# Substitutions in a minibinder against a Leptospira PIN domain protein

The target was a PIN domain protein from Leptospira.

Target sequence: MSRIQRVYVDTSVYGGYFDKEFAEWTETFFEEVDQGKFKLVVSPLVTWELRNSPTWVREFYSRYYPESEALRITKETMTLGDTYLLNKVVGESSRRDCIHIACATIAKVDVLISWNFKHIVRLDRIKGYNLVNEKLGYSTLEIRNPMEILYHD

Starting minibinder: HKLTTRERLIKAFIRKVITLFPQLLDIIQYAGIIAEMTSSKEKIKEILEDIEGSIKNFFKLVKENYKEFQRLLADGGKDKEAVEDFVHR

This is the structural model for those sequences.
Amino acid sequence: MSRIQRVYVDTSVYGGYFDKEFAEWTETFFEEVDQGKFKLVVSPLVTWELRNSPTWVREFYSRYYPESEALRITKETMTLGDTYLLNKVVGESSRRDCIHIACATIAKVDVLISWNFKHIVRLDRIKGYNLVNEKLGYSTLEIRNPMEILYHD
Amino acid sequence: HKLTTRERLIKAFIRKVITLFPQLLDIIQYAGIIAEMTSSKEKIKEILEDIEGSIKNFFKLVKENYKEFQRLLADGGKDKEAVEDFVHR
Repeated sequence: MSRIQRVYVDTSVYGGYFDKEFAEWTETFFEEVDQGKFKLVVSPLVTWELRNSPTWVREFYSRYYPESEALRITKETMTLGDTYLLNKVVGESSRRDCIHIACATIAKVDVLISWNFKHIVRLDRIKGYNLVNEKLGYSTLEIRNPMEILYHD
Repeated sequence: HKLTTRERLIKAFIRKVITLFPQLLDIIQYAGIIAEMTSSKEKIKEILEDIEGSIKNFFKLVKENYKEFQRLLADGGKDKEAVEDFVHR
């Protein structure tokens, strides 16, 4: 009941705050973060992917960064990410998506959220990532879009 | 023992710099990882240009925050909304 959910947030969620299509749900998510309902978890890859974003996106990210759990990327991370590619869960052009999944899996977050429906939040992709996780002895990673985890009604 | 507006502004500026620096280190950590994965001279050059751009952007942001900090100090903190925004943003 009182345990705060640790939520790995990929780059698309920060961008989604400013994307008309996703802004309503993304705004609600960050309101719930402000209310203490979630603990944000991020990796150096999120920072890297946002490095050339517009000033307002980078400022938004920086506002939440101090309270976020900041992960590191290790050889274990890269090895697991490459295993998703070797098992053809996604194609080589989606290596960075695999690194996000690996970061969240190794950190044992409660859920990963993303607006990336093509390569992350898609049923066959989710099953593929978690089949590799299970085979290698990792826990199953909960993968959802931000709408699915909100406490609001 | 409450902090003065001056003390609040000083703490906020320091916090902003301390917040920005680990983000630069994140970029460098990931850049180092992808540099180890390639022997391409073209890719390594692109990575070095990304690092350089990130360093320049870090100093640009520090400078912009320092200018706002100085402006708020010089104003004596009269613009209370701007002070609260600087302290909490």

All structures and binding changes described here were predicted by computation, not observed in experiments.

## Candidate 1

With p.Gln29Asn and p.Tyr30Phe, the binder underperformed the starting design in silico. In its first helix, Gln29 had hydrogen-bonded to the backbone of target Ile73, whereas the shorter Asn only grazed target Pro44. Phe30 kept the tyrosine's contacts with target Leu45, Trp48, Ile73 and Ile99. Binder Glu64 also came near the like-charged target Glu59, so repulsion or the lost bond may have contributed. Neither substitution was kept.

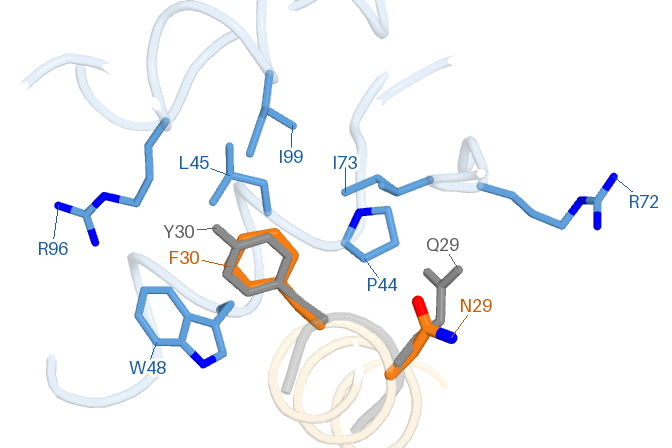
Binder p.Gln29Asn and p.Tyr30Phe near target Pro44, Trp48 and Ile73, with old side chains gray, new ones orange and target residues blue. These views use one predicted model apiece and draw its polar contacts as dashes; the discussion ignores those that don't recur across predictions.

## Candidate 2

The pair p.Gln23Arg and p.Gln29Phe was predicted to impair binding severely and was dropped. Both glutamines had made hydrogen bonds, Gln23 to target Ser62 and Gln29 to the target backbone. Phenylalanine cannot make such a side-chain bond, and arginine adds length and charge. The complex could not be modelled reliably, however, so the cause remained uncertain.

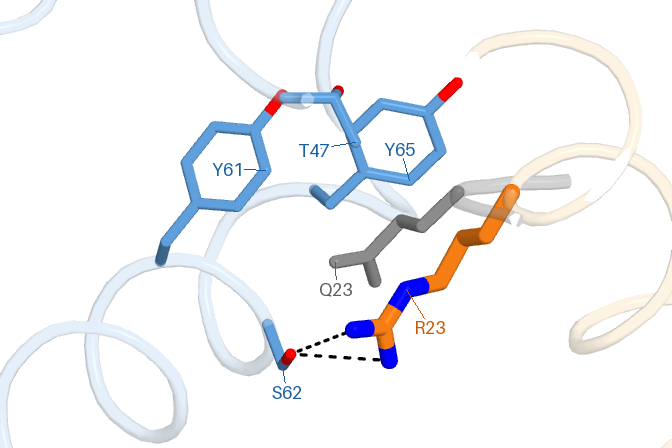
Binder p.Gln23Arg with target Thr47, Tyr61, Ser62 and Tyr65.

## Candidate 3

Combining p.Tyr30Phe with p.Ala31Asp improved the modelled interface. Phe30 occupied the same hydrophobic patch as the tyrosine. Ala31 had simply rested against target Trp48, while Asp31 hydrogen-bonded to it, a natural pairing of a carboxylate with the indole NH. Binder Asp50 shifted its packing from target Trp48 to Arg51. The individual contributions could not be separated, and both substitutions were carried forward in what became the best design so far.

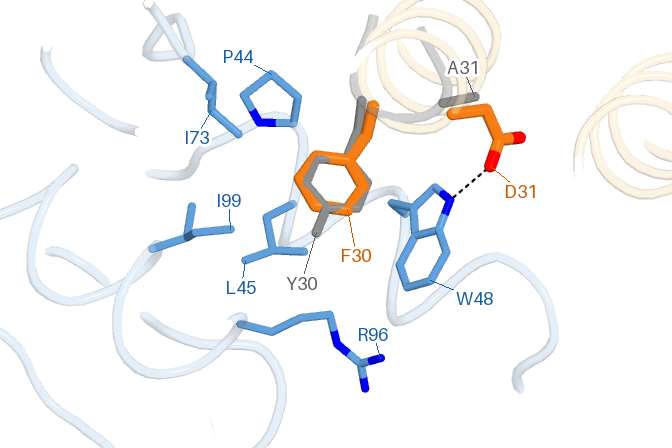
Binder p.Tyr30Phe and p.Ala31Asp beside target Leu45, Trp48, Ile73 and Ile99.

## Candidate 4

Introducing p.Gln29Asn and p.Ile33Glu left predicted binding essentially unchanged. This time Asn29 reached the backbone of target Ile73, where Gln29 in the best design so far only brushed target Pro44. Glu33 retained the isoleucine's contacts with target Ile73 and Met78 and added Thr74. Binder Ile34 and Met37 lost contact with target Trp48 and Arg95, respectively, perhaps offsetting the gains. The pair was not adopted.

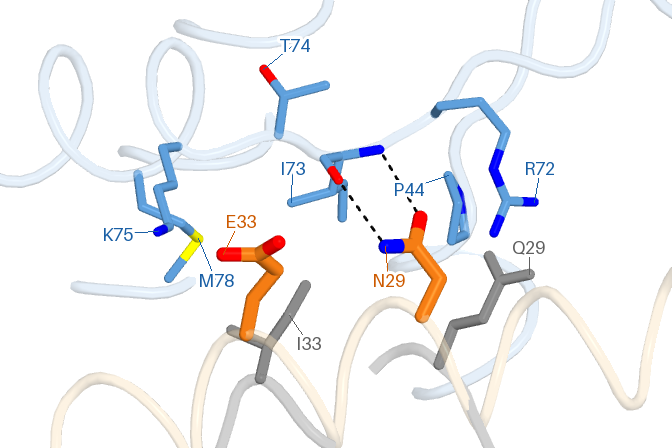
Binder p.Gln29Asn and p.Ile33Glu near target Pro44, Ile73, Thr74 and Met78.

## Candidate 5

The candidate carrying p.Gln23Glu and p.Asp50Glu was predicted to bind worse and was set aside. Glu23 preserved the glutamine's contacts, including the bond to target Ser62, but placing a charge against target Tyr61 and Tyr65 may have cost favorable hydration. In the binder's second helix, the longer Glu50 kept the salt bridge to target Arg51 but no longer nestled against it.

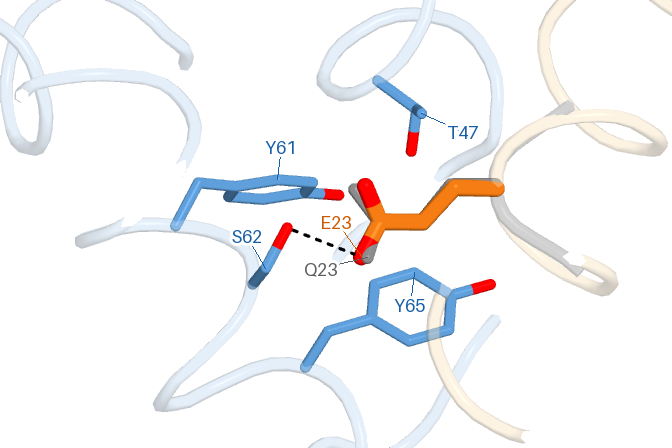
Binder p.Gln23Glu among target Thr47, Tyr61, Ser62 and Tyr65.

## Candidate 6

The reversion p.Phe30Tyr, together with p.Leu61Lys, performed on a par with the best design so far in silico. Tyr30 still lay against target Leu45, Trp48 and Ile99, though not Ile73, suggesting that either aromatic ring suited the patch. Binder Leu61 had no consistent partner, and Lys61 only skimmed target Glu59. Phe30 and Leu61 stayed.

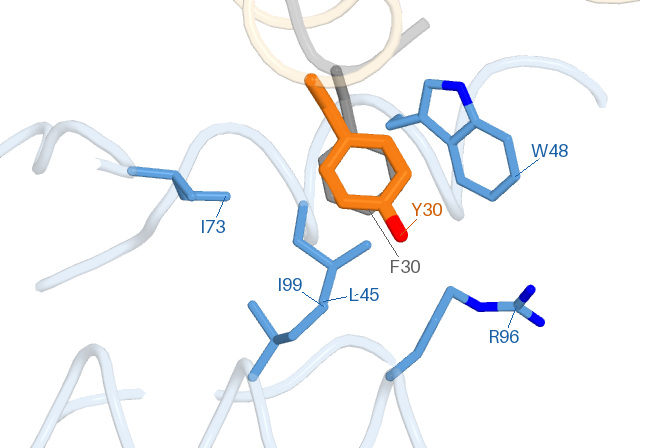
Binder p.Phe30Tyr beside target Leu45, Trp48, Ile73 and Ile99.

## Candidate 7

With p.Asp50Asn and p.Ser54Gly, both in the second helix, the modelled interface deteriorated sharply. Neutral Asn50 offered target Arg51 a hydrogen bond in place of a salt bridge and close packing. Gly54 gave up the serine's faint contact with that arginine, and glycine also tends to destabilize helices. Either effect could have mattered, and both substitutions were discarded.

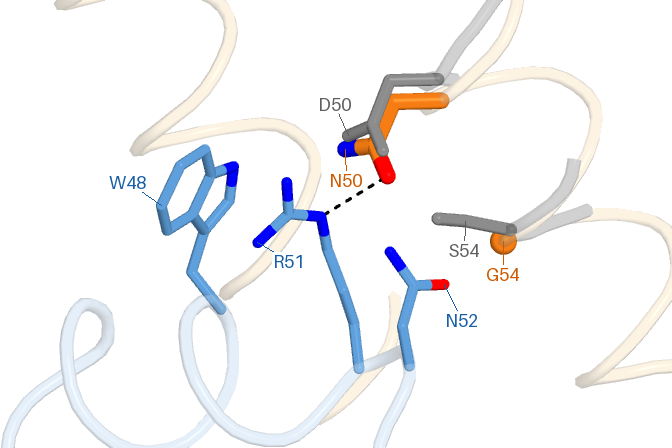
Binder p.Asp50Asn and p.Ser54Gly near target Trp48, Arg51 and Asn52.

## Candidate 8

Pairing p.Asp31Leu with p.Ile34Glu made little difference to predicted binding. Leu31 exchanged the hydrogen bond to target Trp48 for nonpolar contact. Glu34 left that tryptophan, which Ile34 had touched, and formed a salt bridge with target Arg95. Meanwhile, binder Phe30 lost target Ile99 and gained Pro44. Gains and losses may have cancelled, and the best design so far stood.

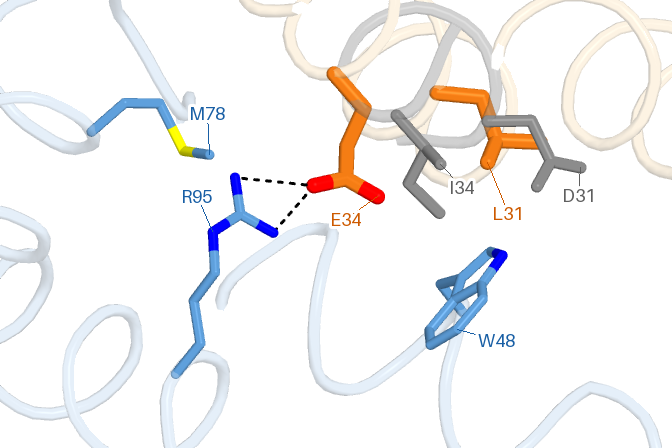
Binder p.Asp31Leu and p.Ile34Glu with target Trp48, Met78 and Arg95.

## Candidate 9

The substitutions p.Ile34Ser and p.Met37Phe were predicted to impair binding. Small, polar Ser34 lost the isoleucine's contact with target Trp48 and found no replacement. Phe37 leaned on target Met78, whereas Met37 had lain along Arg95. New contacts elsewhere, including one between binder Leu61 and target Arg58, apparently did not compensate. Neither change was retained.

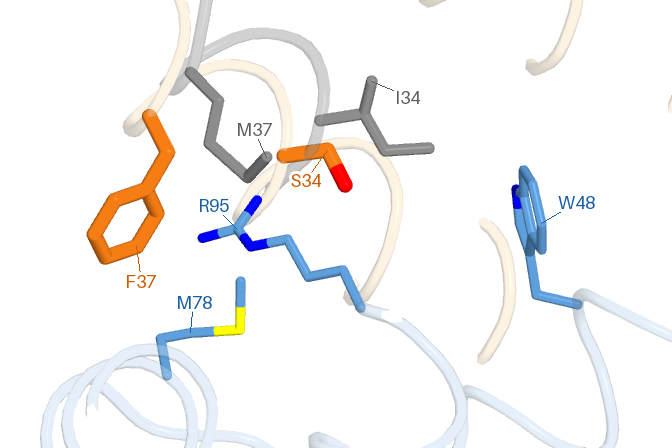
Binder p.Ile34Ser and p.Met37Phe near target Trp48, Met78 and Arg95.

## Candidate 10

After p.Ile33Thr and p.Met37Ile, the modelled interface was about as good as before. The smaller Thr33 kept target Met78 but lost Ile73, and Ile37 made only glancing contact with target Met78 and Arg95. This end of the first helix therefore seemed tolerant of looser packing. The pair was not carried forward.

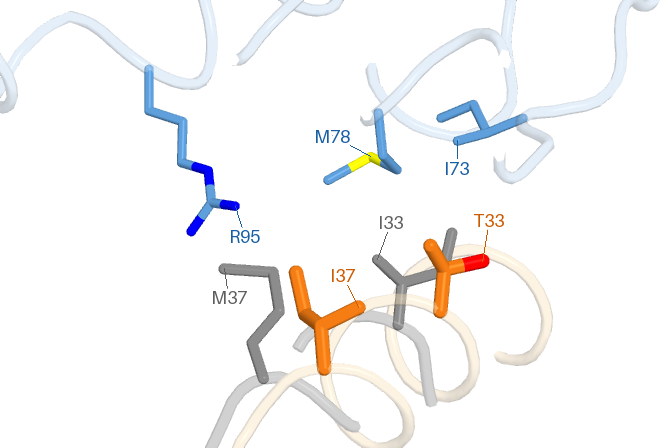
Binder p.Ile33Thr and p.Met37Ile facing target Ile73, Met78 and Arg95.

## Candidate 11

Predicted binding held steady with p.Leu61Val and p.Arg89Ile. Neither leucine nor valine at binder position 61 engaged the target consistently. At the binder's C-terminus, Ile89 gave up the salt bridge to target Glu59 and just reached target Arg63. That bridge probably contributed little, as is common for exposed ion pairs on flexible ends. The best design so far was unchanged.

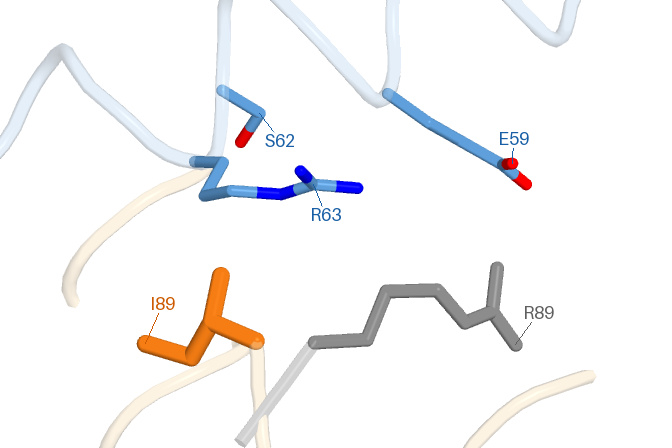
Binder p.Arg89Ile near target Glu59, Ser62 and Arg63.

## Candidate 12

A binder with p.Ile27Ala and p.Asp31Asn underperformed by a wide margin in silico and was dropped. Ile27 had fitted against target Thr47, Trp48 and Arg51, a surface that alanine was too short to cover. Asn31 still hydrogen-bonded to target Trp48. Binder Pro22 also lost target Tyr65, and binder Asp26 lost its bond to target Thr47. A gap at position 27 was the likelier cause, although it was not tested alone.

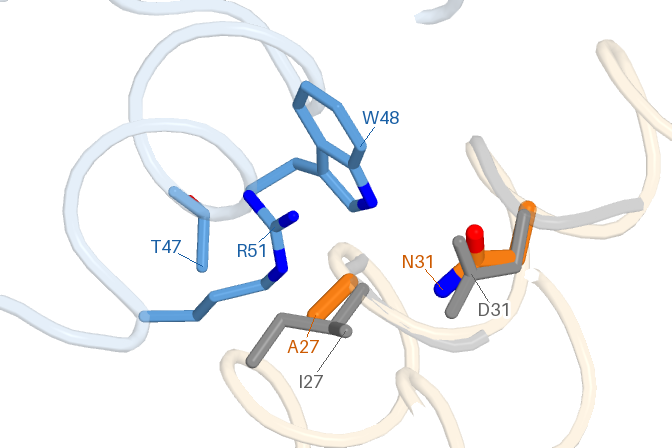
Binder p.Ile27Ala and p.Asp31Asn beside target Thr47, Trp48 and Arg51.

## Candidate 13

Together, p.Asp26His and p.Leu61Glu were predicted to leave binding much the same. His26 kept the aspartate's hydrogen bond to target Thr47, traded the one to Tyr65 for one to the Leu71 backbone, and spread onto Val42, Ser43 and Ala70. Previously unengaged, binder position 61 now formed a salt bridge with target Arg58. Packing lost by binder Ile34, Met37 and Asp50 may have balanced these additions. Neither substitution was adopted.

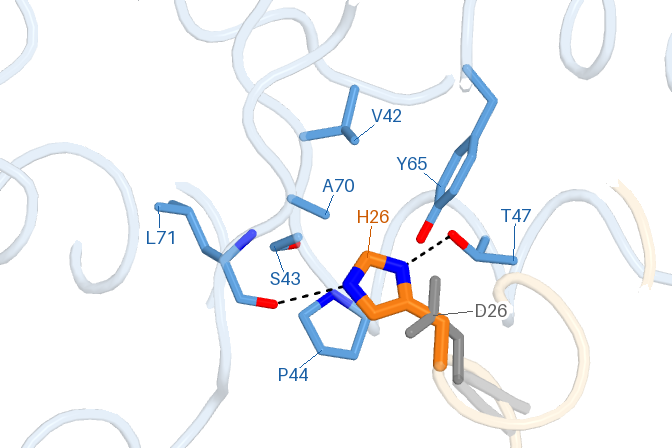
Binder p.Asp26His among target Val42, Pro44, Thr47, Tyr65 and Leu71.

## Candidate 14

The modelled interface deteriorated with p.Gln23Lys and p.Asp31Ser, so neither was kept. Lys23 still bonded to target Ser62, though it packed against it less, and binder Thr19 lost contact with that serine. Ser31 maintained the bond to target Trp48. These small shifts explained little, but the result again fitted the idea that a charge was unwelcome at binder position 23.

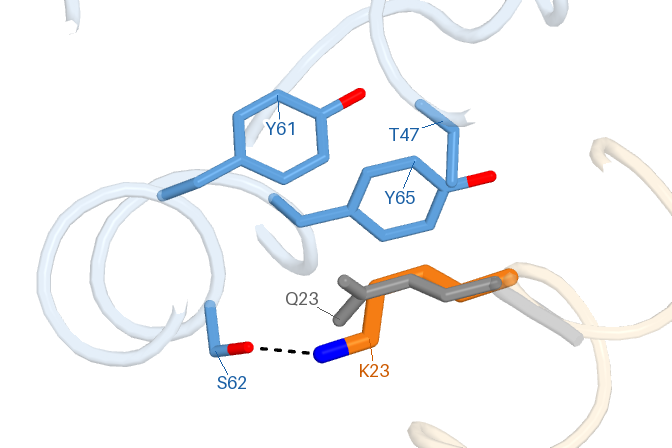
Binder p.Gln23Lys with target Thr47, Tyr61, Ser62 and Tyr65.

## Candidate 15

Carrying p.Pro22Arg and p.Ile34Glu, this candidate outperformed the best design so far in silico and replaced it. Arg22 lay against target Tyr65, as the proline had, while restoring a backbone NH that may have steadied the first helix. Glu34 traded contact with target Trp48 for a salt bridge to Arg95. The same bridge had brought no net gain alongside Leu31 in candidate 8, so it could not be credited alone.

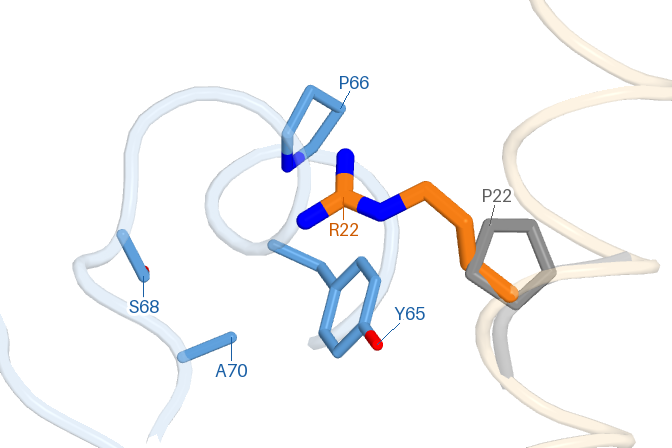
Binder p.Pro22Arg near target Tyr65, Pro66, Ser68 and Ala70.

## Candidate 16

The substitutions p.Arg22Asn and p.Glu34Met had no clear effect on predicted binding. Asn22 still touched target Tyr65. Met34 lost the salt bridge and only brushed target Met78 and Arg95. Neither new charge from candidate 15 thus seemed essential, hinting that removing the proline had mattered more. Arg22 and Glu34 remained.

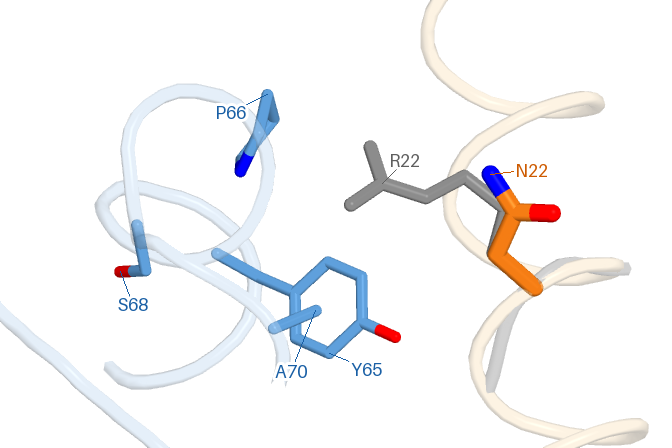
Binder p.Arg22Asn beside target Tyr65 and Pro66.

## Candidate 17

With p.Arg22Phe and p.Arg89Asn, the design matched the best design so far in silico without displacing it. Phe22 took over the contact with target Tyr65, with no evident advantage from pairing aromatic rings. Asn89 lost the salt bridge to target Glu59, which once more appeared dispensable.

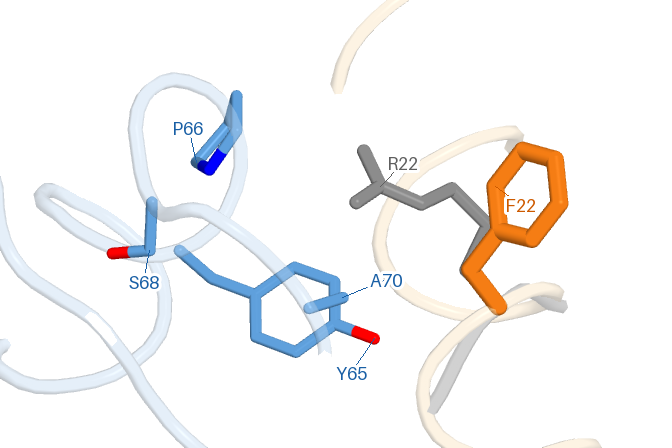
Binder p.Arg22Phe near target Tyr65, Pro66 and Ala70.

## Candidate 18

The combination of p.Arg22Phe and p.Asp31Leu was predicted to bind about equally well and was not adopted. Phe22 again met target Tyr65, and Leu31 replaced the hydrogen bond to target Trp48 with hydrophobic contact. As in candidate 8, binder Phe30 lost target Ile99, while here binder Thr19 and Gln23 gained packing, possibly evening the balance.

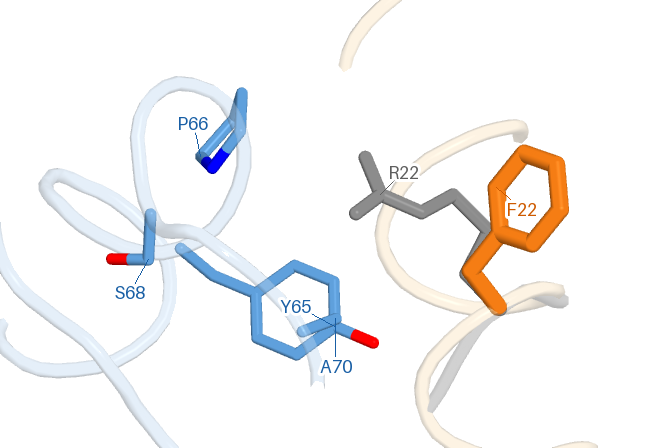
Binder p.Arg22Phe with target Tyr65, Pro66, Ser68 and Ala70.

## The final design and the target's preferences

Candidate 15 was the best overall, carrying p.Pro22Arg, p.Tyr30Phe, p.Ala31Asp and p.Ile34Glu. It was predicted to bind far better than the starting design, and its interface was modelled with confidence.

Final sequence: HKLTTRERLIKAFIRKVITLFRQLLDIIQFDGIEAEMTSSKEKIKEILEDIEGSIKNFFKLVKENYKEFQRLLADGGKDKEAVEDFVHR

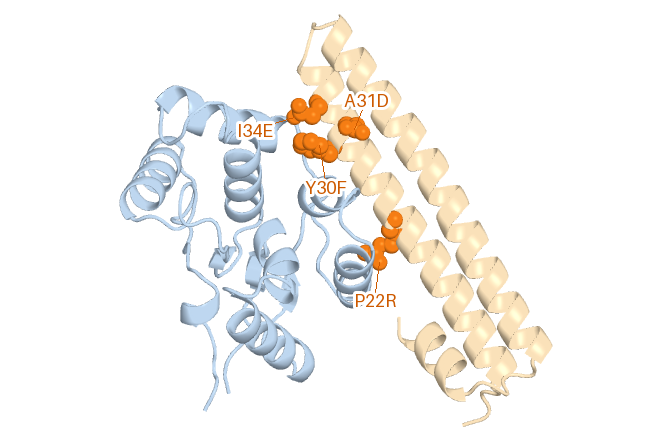
The final complex, with the target pale blue, the binder pale orange and the side chains that differ from the start shown as orange spheres.

Because substitutions came in pairs, the preferences at single positions were inferences. The predictions favored a hydrophobic center on the binder's first helix: a bulky aliphatic residue such as Ile27 against target Thr47, Trp48 and Arg51, and Phe or Tyr at position 30 against target Leu45, Trp48 and Ile99. Around it, they favored neutral Gln23 bonded to target Ser62, a hydrogen-bonding Asp or His at position 26 facing target Thr47, and the short, acidic Asp50 paired with target Arg51.

Binder position 31 accepted Asp or Leu against target Trp48, and position 34 accepted Glu or Met near target Arg95. Position 22 did similarly with Arg, Asn or Phe, all in designs predicted to surpass those with proline. Gln or Asn at position 29 could reach the backbone of target Ile73, while positions 33, 37, 61 and 89 allowed some variety.

The predictions argued against a charge at binder position 23, shrinking Ile27, and neutralizing or lengthening Asp50. Phe29, Gly54 and the pairing of Ser34 with Phe37 also appeared only in poorer candidates. Extra contacts or salt bridges at the margins did not reliably improve predicted binding.